# A nanobody against the helix-and-strand surface of PqqD

The surface covered by this nanobody runs from a strand edge across adjoining helices, with hydrophobic side chains at its centre and charged ones around the rim. It belongs to PqqD from Alphaproteobacteria, a peptide chaperone in pyrroloquinoline quinone biosynthesis.

Target sequence: MSAPRLSPHARLHYDRRRESWVLLAPERVLVLDDVAYAILRRLDGQHDVARLAAALAEEYDAPASAIAEDVREVLEDLRRKGLVQP

Starting nanobody: EVQLVESGGGLVEAGGSLRLSCVASGLTSSIYGMAWFRQVPGQEREFVSHIDWDDGSTYYADSVKGRFTISRDNAKNAMYLQMNELKPDDTAVYYCAANGVERVLRRRESAYDFWGQGTQVTVSS

In silico complex, binder last:
């Protein structure tokens, strides 16, 4: 099970007007809250889901299971949109 | 700007059913999704359900899966929550919410830009 990576067609960008991070992709812009951004910036092919969830759970002082649910939701959505590999 | 108006709340006996409605008006072409949250006084708002406006994908909190059904009618700019097998723990003010930008996390209160004023649901034992 390989670690997920953002598609090369998607790019993280800080939008100064919105004062938030966005994911830029062909034909769409996804606006990110802090947790979504923390997940997406770690989708670099170096962290499997378990390691990603553990790191975020420590950072947010939150149950690892709750963070893992957020991570799975994000990845499922991005896969459907063709924005994460594999 | 988007205005949201909830309706359908009321008093119902445990095991009963209610159907909530939320009608959106204003710049409704900017809506990417809509959701229901609920709140007991003194507690944070709790995610209940979300529906994506374009493809109708649905998401539910574990506490309501199998009992609640979210649906939409895009022609009427309306969203519904069918609540079956109601329990006293479902007692809360239910809020309609909508997001005006596309998001990847839908369970969080911060994902929603527009909110209704709430409708009370009370489930008696």
């Amino acid at each position: 099970m390989s670690a997920p990576r953002l598609s090369p067609h998607a790019r993280l960008h800080y939008d100064r007007r919105r004062e938030s991070w966005v994911l830029l992709a062909p034909e769409r812009v996804l606006v990110l809250d802090d947790v979504a951004y923390a997940i997406l910036r770690r989708l670099d092919g170096q962290h499997d889901v378990a390691r990603l969830a553990a790191a975020l759970a420590e950072e947010y002082d939150a149950p690892a299971s709750a963070i893992a649910e957020d991570v799975r939701e994000v990845l499922e959505d991005l896969r459907r949109k063709g924005l994460v590999q594999p | 700007e988007v205005q949201l108006v909830e309706s359908g709340g009321g008093l119902v006996e445990a095991g009963g059913s209610l159907r909530l409605s939320c009608v959106a008006s204003g710049l409704t072409s900017s809506i990417y999704g809509m959701a229901w949250f609920r709140q007991v006084p003194g507690q944070e708002r709790e995610f209940v359900s979300h529906i994506d406006w374009d493809d109708g994908s649905t998401y539910y909190a574990d506490s309501v899966k199998g009992r609640f059904t979210i649906s939409r009618d895009n022609a009427k700019n309306a969203m519904y929550l069918q609540m079956n097998e109601l329990k006293p723990d479902d007692t809360a003010v239910y809020y309609c919410a909508a997001n005006g930008v596309e998001r990847v996390l839908r369970r969080r209160e911060s994902a929603y830009d527009f909110w209704g004023q709430g409708t009370q649901v009370t489930v008696s034992s």

Numbering is sequential along each chain and follows no antibody scheme. The strand edge includes target Arg28 to Val31, and the helices supply Val35, Val74 and a largely acidic stretch from Glu69 to Asp77, followed by Arg80 and Lys81. The nanobody approaches with its CDR2 and CDR3 loops.

All structures and changes in binding are computed predictions, unconfirmed by measurement. Each trial makes replacements in the incumbent, the best nanobody so far, and is judged against it.

## Trial 1: p.Arg103Gly

Glycine replaces CDR3 Arg103, which rests against target Val31. Modelled with the target, the variant seems a far weaker binder. It finds no reliable pose, suggesting that this side chain helps seat the loop or that glycine leaves it too flexible.

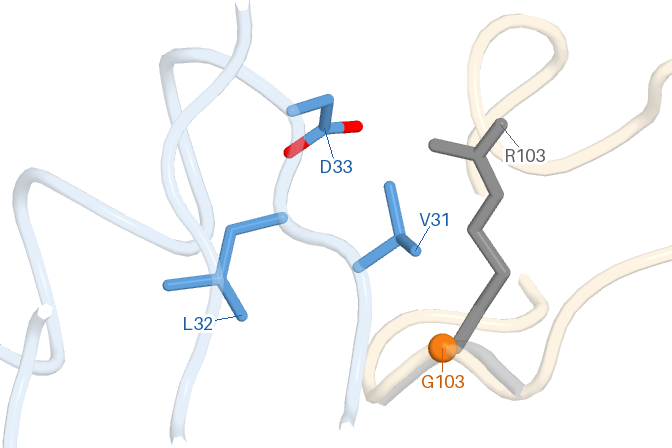
The p.Arg103Gly site, with the old side chain gray, the new residue orange, and target Val31, Leu32 and Asp33 blue. These views use one predicted model apiece and draw its polar contacts as dashes; the description keeps to bonds found in a majority of the models.

## Trial 2: p.Trp53Leu

Leucine replaces CDR2 Trp53, which has no lasting target contact. The variant is predicted to bind about equally well. Leucine also stays clear, so the difference in size probably matters little, although nearby Asp52 now approaches the like-charged target Asp77.

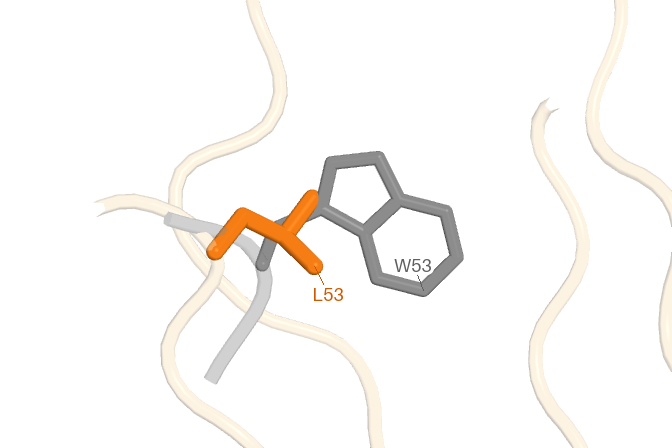
The p.Trp53Leu site, with no target residue close enough to draw.

## Trial 3: p.Arg103Leu

Leucine takes the place of Arg103 against target Val31. In silico, this looks like a downgrade. Leucine only grazes target Leu30, Val31, Asp77 and Lys81, while nanobody Val104 gains contact with Ala36. Hydrophobicity alone apparently cannot substitute for arginine's reach or charge.

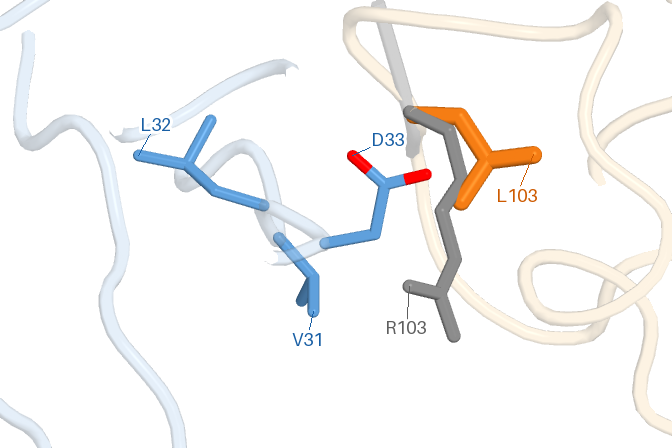
The p.Arg103Leu replacement beside target Val31, Leu32 and Asp33.

## Trial 4: p.Arg103Asn and p.Arg106Tyr

Asparagine replaces Arg103, the partner of target Val31, and tyrosine replaces CDR3 Arg106. The latter pairs with target Asp77, makes a backbone hydrogen bond to Glu73, and lies near Arg80 and Lys81. Relative to the incumbent, the predicted interaction is far weaker. No dependable pose emerges. Losing Arg103 could suffice, but the effects cannot be separated.

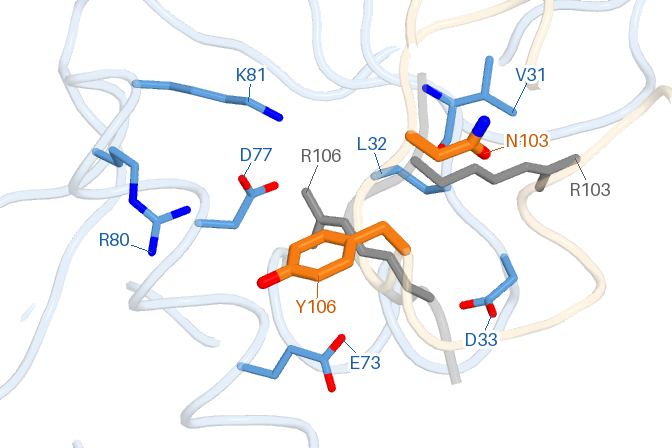
The p.Arg103Asn and p.Arg106Tyr replacements with target Val31, Glu73, Asp77, Arg80 and Lys81.

## Trial 5: p.Arg103Pro

Proline, which restricts the backbone, replaces Arg103 beside target Val31. The modelled variant is seemingly a weaker binder. Proline merely brushes target Leu30 and Val31. Nanobody Val104 gains a backbone hydrogen bond to Val31 and contact with Ala36, but Glu102 nears the like-charged Asp77. The loop seems to resettle without making up for the arginine.

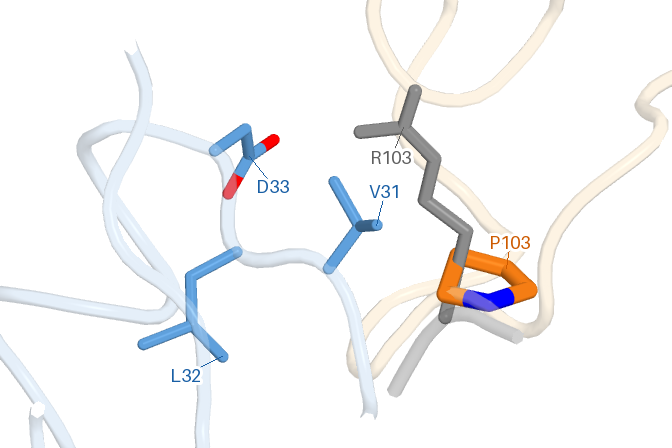
The p.Arg103Pro replacement beside target Val31, Leu32 and Asp33.

## Trial 6: p.Tyr59Trp and p.Glu102Asp

Tryptophan replaces CDR2 Tyr59, which hydrogen-bonds to target Arg80, and aspartate replaces CDR3 Glu102. That glutamate forms salt bridges with target Arg28 and Lys81, lies against Leu30, and bonds backbone to backbone with Val31. Predicted binding is about the same.

Trp59 lies against target Glu73, Glu76 and Arg80, while the shorter Asp102 gives up only Lys81. Both replacements may be harmless, or their effects may cancel.

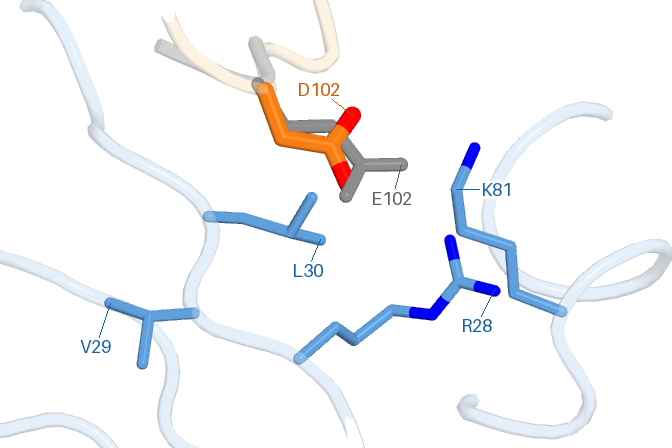
The p.Glu102Asp replacement among target Arg28, Val29, Leu30 and Lys81.

## Trial 7: p.Glu102His

Histidine replaces Glu102, the acid between target Arg28 and Lys81. Computationally, this looks like a step down. The Leu30 and Val31 contacts survive, but both salt bridges go, as does the one from nanobody Arg108 to target Asp33. Although nanobody Asp54 picks up Arg28, a negative charge at position 102 probably suits this basic patch better.

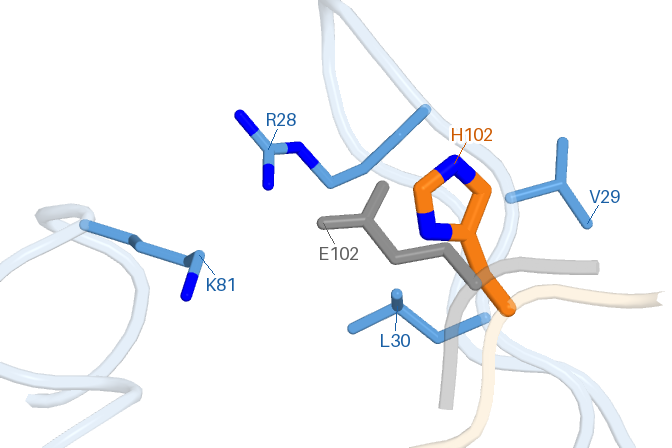
The p.Glu102His replacement among target Arg28, Val29, Leu30 and Lys81.

## Trial 8: p.Ser110Gly

Glycine replaces CDR3 Ser110, which just brushes target Asp33. The predicted interaction is neither stronger nor weaker than the incumbent's. Glycine makes no persistent contact, so the serine hydroxyl appears to contribute little in this design.

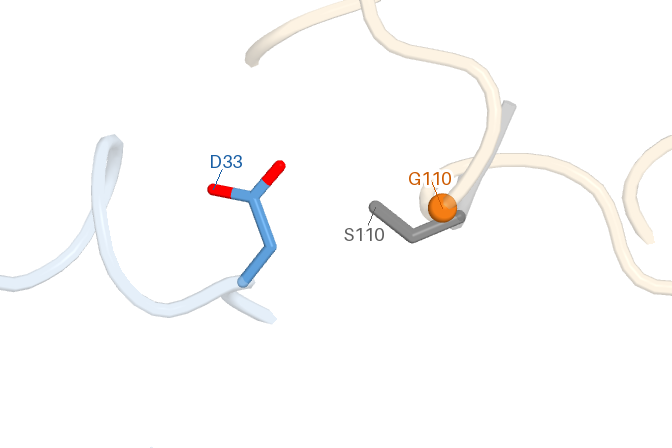
The p.Ser110Gly replacement near target Asp33.

## Trial 9: p.Trp53Leu and p.Arg103Pro

Leucine replaces Trp53, which stands clear of the target, and proline replaces Arg103 against target Val31. In the modelled complex, the variant appears to bind more weakly. Its contacts change as they do with proline alone, and the single replacements point to proline as the cause.

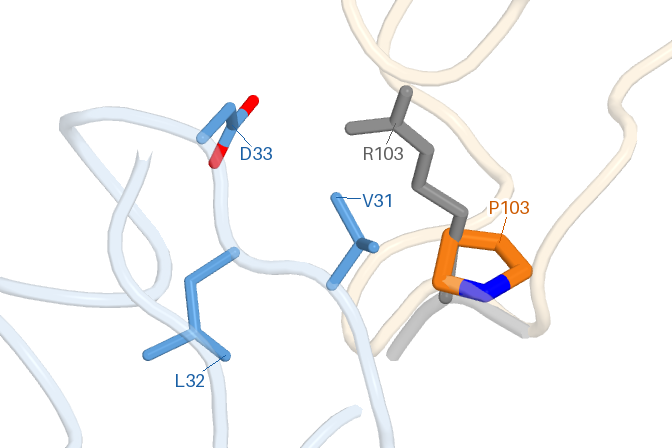
The p.Arg103Pro site in the double variant, beside target Val31, Leu32 and Asp33.

## Trial 10: p.Arg103Glu

Glutamate reverses the charge of Arg103, next to target Val31. The variant is expected to bind far worse. It has no credible pose. Repulsion from nearby target Asp33 may contribute, but uncharged substitutes also suffer, suggesting a need here for arginine's long, positive side chain.

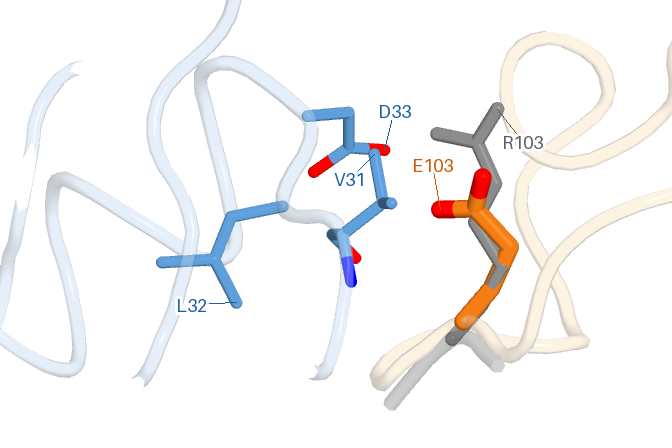
The p.Arg103Glu replacement beside target Val31, Leu32 and Asp33.

## Trial 11: p.Arg106His

Histidine replaces Arg106, which pairs with target Asp77 near Arg80 and Lys81 and bonds through its backbone to Glu73. In silico, this looks like an upgrade, and the variant becomes the incumbent.

The backbone bond remains, while both the salt bridge and the crowding of positive charges disappear. A shorter, largely neutral side chain plausibly gains more by avoiding repulsion than it loses in attraction.

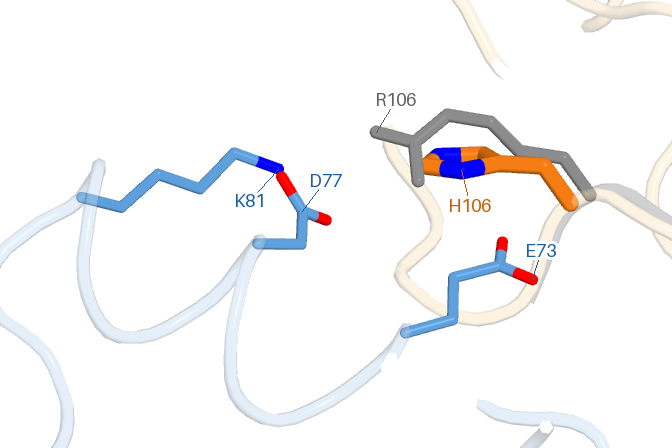
The p.Arg106His replacement near target Glu73, Asp77 and Lys81.

## Trial 12: p.Glu102Ile and p.Arg107Asn

Isoleucine replaces Glu102, the partner of target Arg28 and Lys81, and asparagine replaces CDR3 Arg107, which pairs with target Glu69 and Glu73. Against the incumbent, the computed interaction is far weaker.

Ile102 lies against target Arg28 and Leu30 and keeps its backbone bond, while Asn107 scarcely reaches Glu73. Nanobody Asp55 also loses target Arg80. Removing charge pairs on both sides of the site probably outweighs some extra packing by Val104, though each replacement's share is unknown.

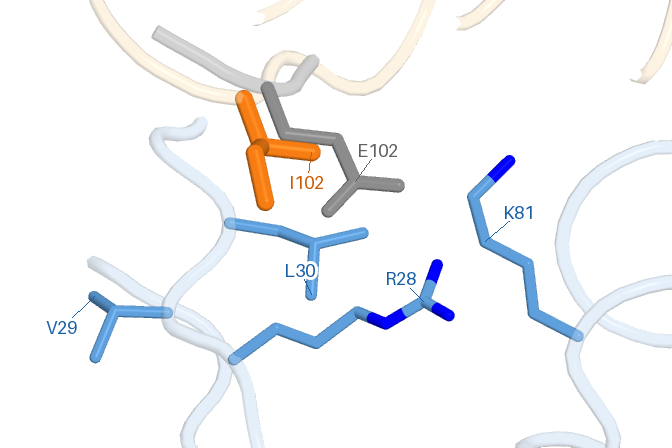
The p.Glu102Ile replacement among target Arg28, Val29, Leu30 and Lys81.

## Trial 13: p.Ser57Ala and p.Leu105Gly

Alanine replaces CDR2 Ser57, which hydrogen-bonds to target Arg80. Glycine replaces CDR3 Leu105, which lies against target Val35, Asp70 and Val74. Modelled in complex, the variant is seemingly a stronger binder, and both replacements are carried forward.

Ala57 rests on Arg80 and Gly105 only skims Val74. Nanobody Val104 gains contact with target Leu32 and a backbone bond to Val31, and Asp52 pairs with Arg80, although His106 loses its backbone bond. Removing bulk may let the loop settle closer to the strand, but neither replacement can be credited alone.

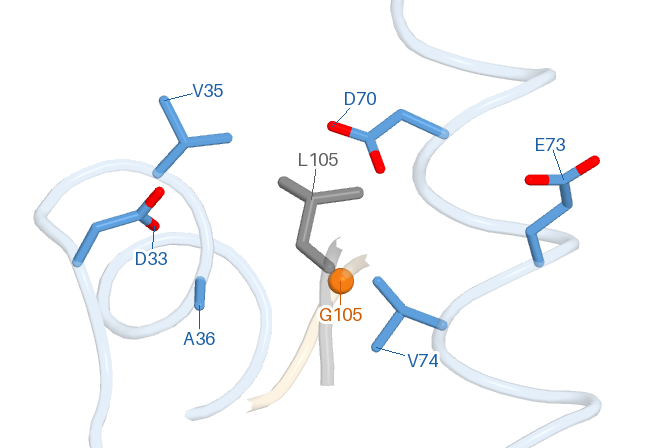
The p.Leu105Gly replacement near target Val35, Ala36, Asp70 and Val74.

## Trial 14: p.Arg108Asn

Asparagine replaces CDR3 Arg108, which now pairs with target Asp33 and Asp70 and lies across Val35. The variant is predicted to bind worse. Only a hydrogen bond to Asp33 remains, probably because a short, neutral amide can neither span the acids nor cover the valine.

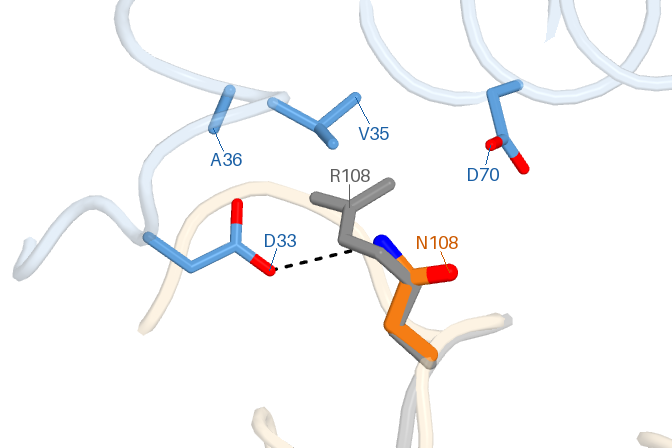
The p.Arg108Asn replacement near target Asp33, Val35 and Asp70.

## Trial 15: p.Tyr59Pro

Proline replaces Tyr59, which now lies against target Glu73 and Asp77 and hydrogen-bonds to Arg80. The calculation suggests an upgrade, and this variant becomes the incumbent.

Pro59 keeps contact with Glu73, which nanobody His106 now engages through backbone and side chain. However, salt bridges are lost from nanobody Asp52 to Arg80, Glu102 to Lys81, and Arg107 to Glu73. The compact ring may allow a closer fit, but the contacts do not clearly explain the gain.

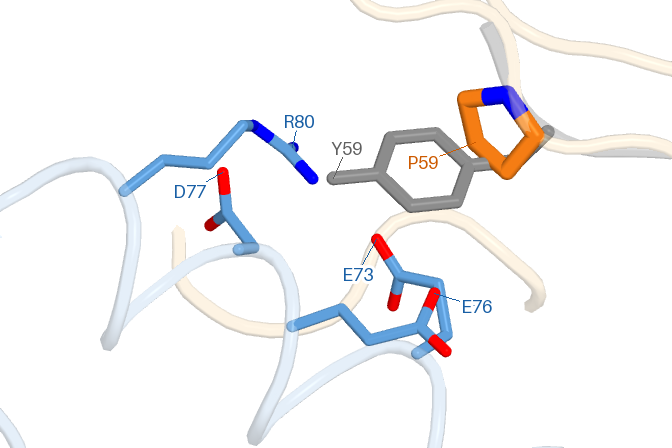
The p.Tyr59Pro replacement beside target Glu73, Glu76, Asp77 and Arg80.

## Trial 16: p.Asp52Thr and p.Val104Leu

Threonine replaces CDR2 Asp52, which pairs with target Lys81 close to Asp77. Leucine replaces CDR3 Val104, which nestles among target Leu30, Leu32, Ala36, Leu40, Val74 and Leu78 and bonds backbone to backbone with Val31. The predicted interaction is far weaker than the incumbent's.

Thr52 makes no lasting contact. Leu104 loses Ala36, Val74 and the backbone bond, and nanobody Ala57 and Pro59 come off the helix. Leucine may be too long for the pocket, although the lost salt bridge could also be responsible.

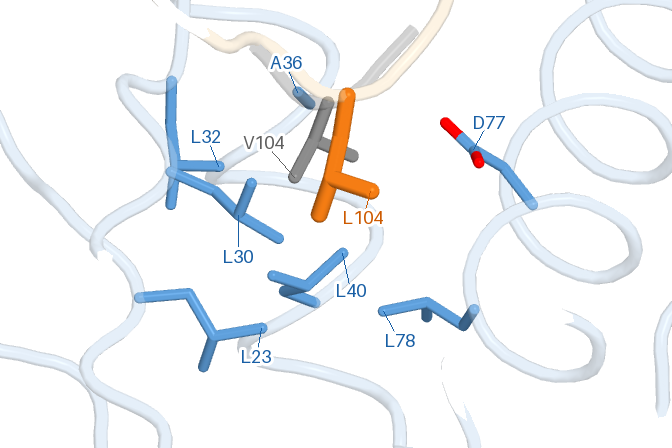
The p.Val104Leu replacement among target Leu30, Leu32, Ala36, Leu40 and Leu78.

## Trial 17: p.Arg108Tyr and p.Ser110Leu

Tyrosine replaces Arg108, now paired with target Asp33 and Asp34 over Val35, and leucine replaces Ser110, now hydrogen-bonded to Asp33. The modelled variant seems a far weaker binder. It settles into no convincing pose, perhaps because both bulky, uncharged replacements are poor partners for this acidic corner.

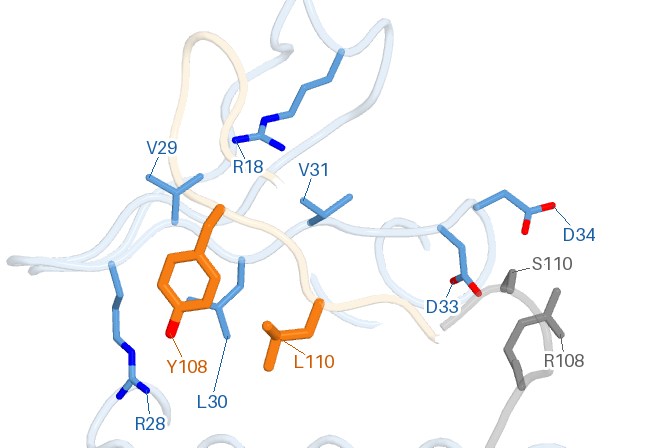
The p.Arg108Tyr and p.Ser110Leu variant laid onto the incumbent's pose, near target Val31, Asp33 and Asp34.

## Trial 18: p.Arg108Met

Methionine, long but uncharged, replaces Arg108 at target Asp33, Asp34 and Val35. The variant is expected to bind far worse. Methionine hardly meets Asp33, and nanobody Val104 loses target Leu40 while Arg107 loses Asp70. Length alone appears insufficient to hold the loop in place.

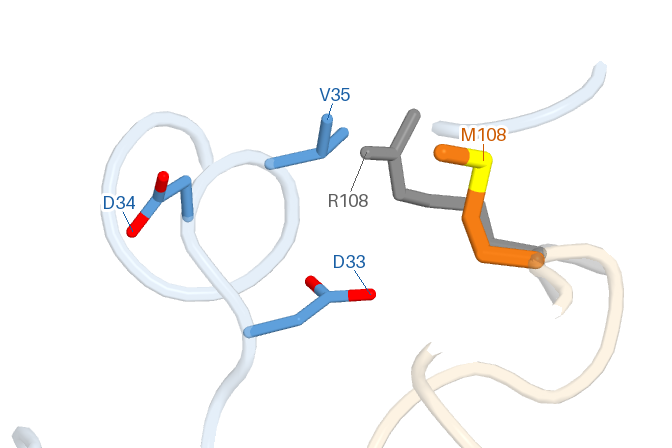
The p.Arg108Met replacement beside target Asp33, Asp34 and Val35.

## Trial 19: p.Arg108Lys

Lysine keeps the positive charge of Arg108, the partner of target Asp33, Asp34 and Val35. In silico, this looks like a large downgrade. Lysine only grazes Asp33 and Val35. Nanobody Arg107 regains target Glu73, but Pro59, Val104 and His106 all lose contacts. The site probably needs arginine's flat guanidinium group, which can hydrogen-bond in several directions, as well as its charge.

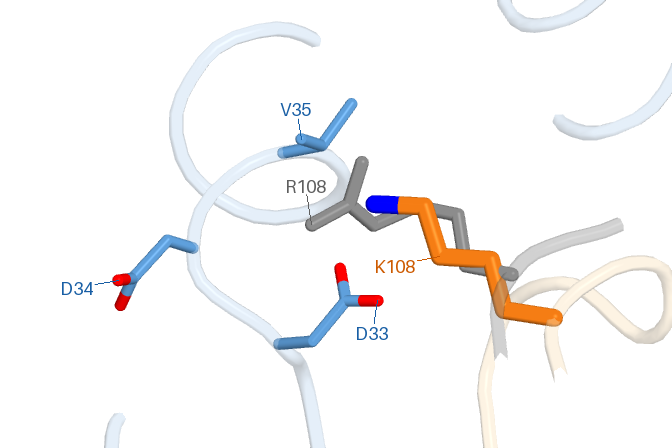
The p.Arg108Lys replacement beside target Asp33, Asp34 and Val35.

## What the target asks of a binder

The best design carries p.Ser57Ala, p.Tyr59Pro, p.Leu105Gly and p.Arg106His. It is predicted to bind far better than the starting nanobody, with a confidently modelled interface.

Final nanobody: EVQLVESGGGLVEAGGSLRLSCVASGLTSSIYGMAWFRQVPGQEREFVSHIDWDDGATPYADSVKGRFTISRDNAKNAMYLQMNELKPDDTAVYYCAANGVERVGHRRESAYDFWGQGTQVTVSS

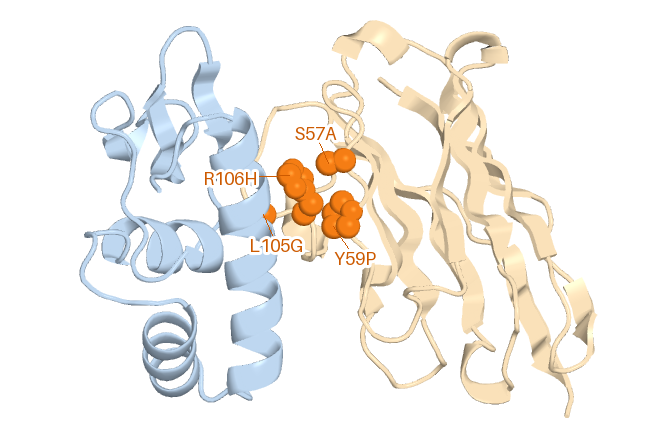
The final complex, with the target pale blue, the nanobody pale orange, and side chains that differ from the start as orange spheres.

The predictions favor a CDR3 that fills the hydrophobic pocket with Val104 and bonds to the backbone of target Val31 through positions 102 and 104. Around this centre they favor matched charges: an acid at 102 facing target Arg28, Arg107 facing Glu69 and Asp70, and specifically arginine at 108 facing Asp33 and Asp34. The evidence for Val104 and Arg107 rests on contacts and paired replacements. Arg103 outperforms every substitute tried in the starting design, though it makes no steady contact in the final one.

Along the helices, the predictions favor smaller, largely uncharged residues: histidine at 106 and proline at 59 against target Glu73, and alanine at 57 together with glycine at 105. Nanobody Asp52 and Asp55 meet target Lys81 and Arg80, while Trp53 and Ser110 tolerate smaller substitutes in the starting design. The changes to avoid, on these predictions, are removing the acid at 102, restoring arginine at 106 beside the target's basic residues, probably enlarging Val104, and replacing Arg103 or Arg108, the latter even with lysine.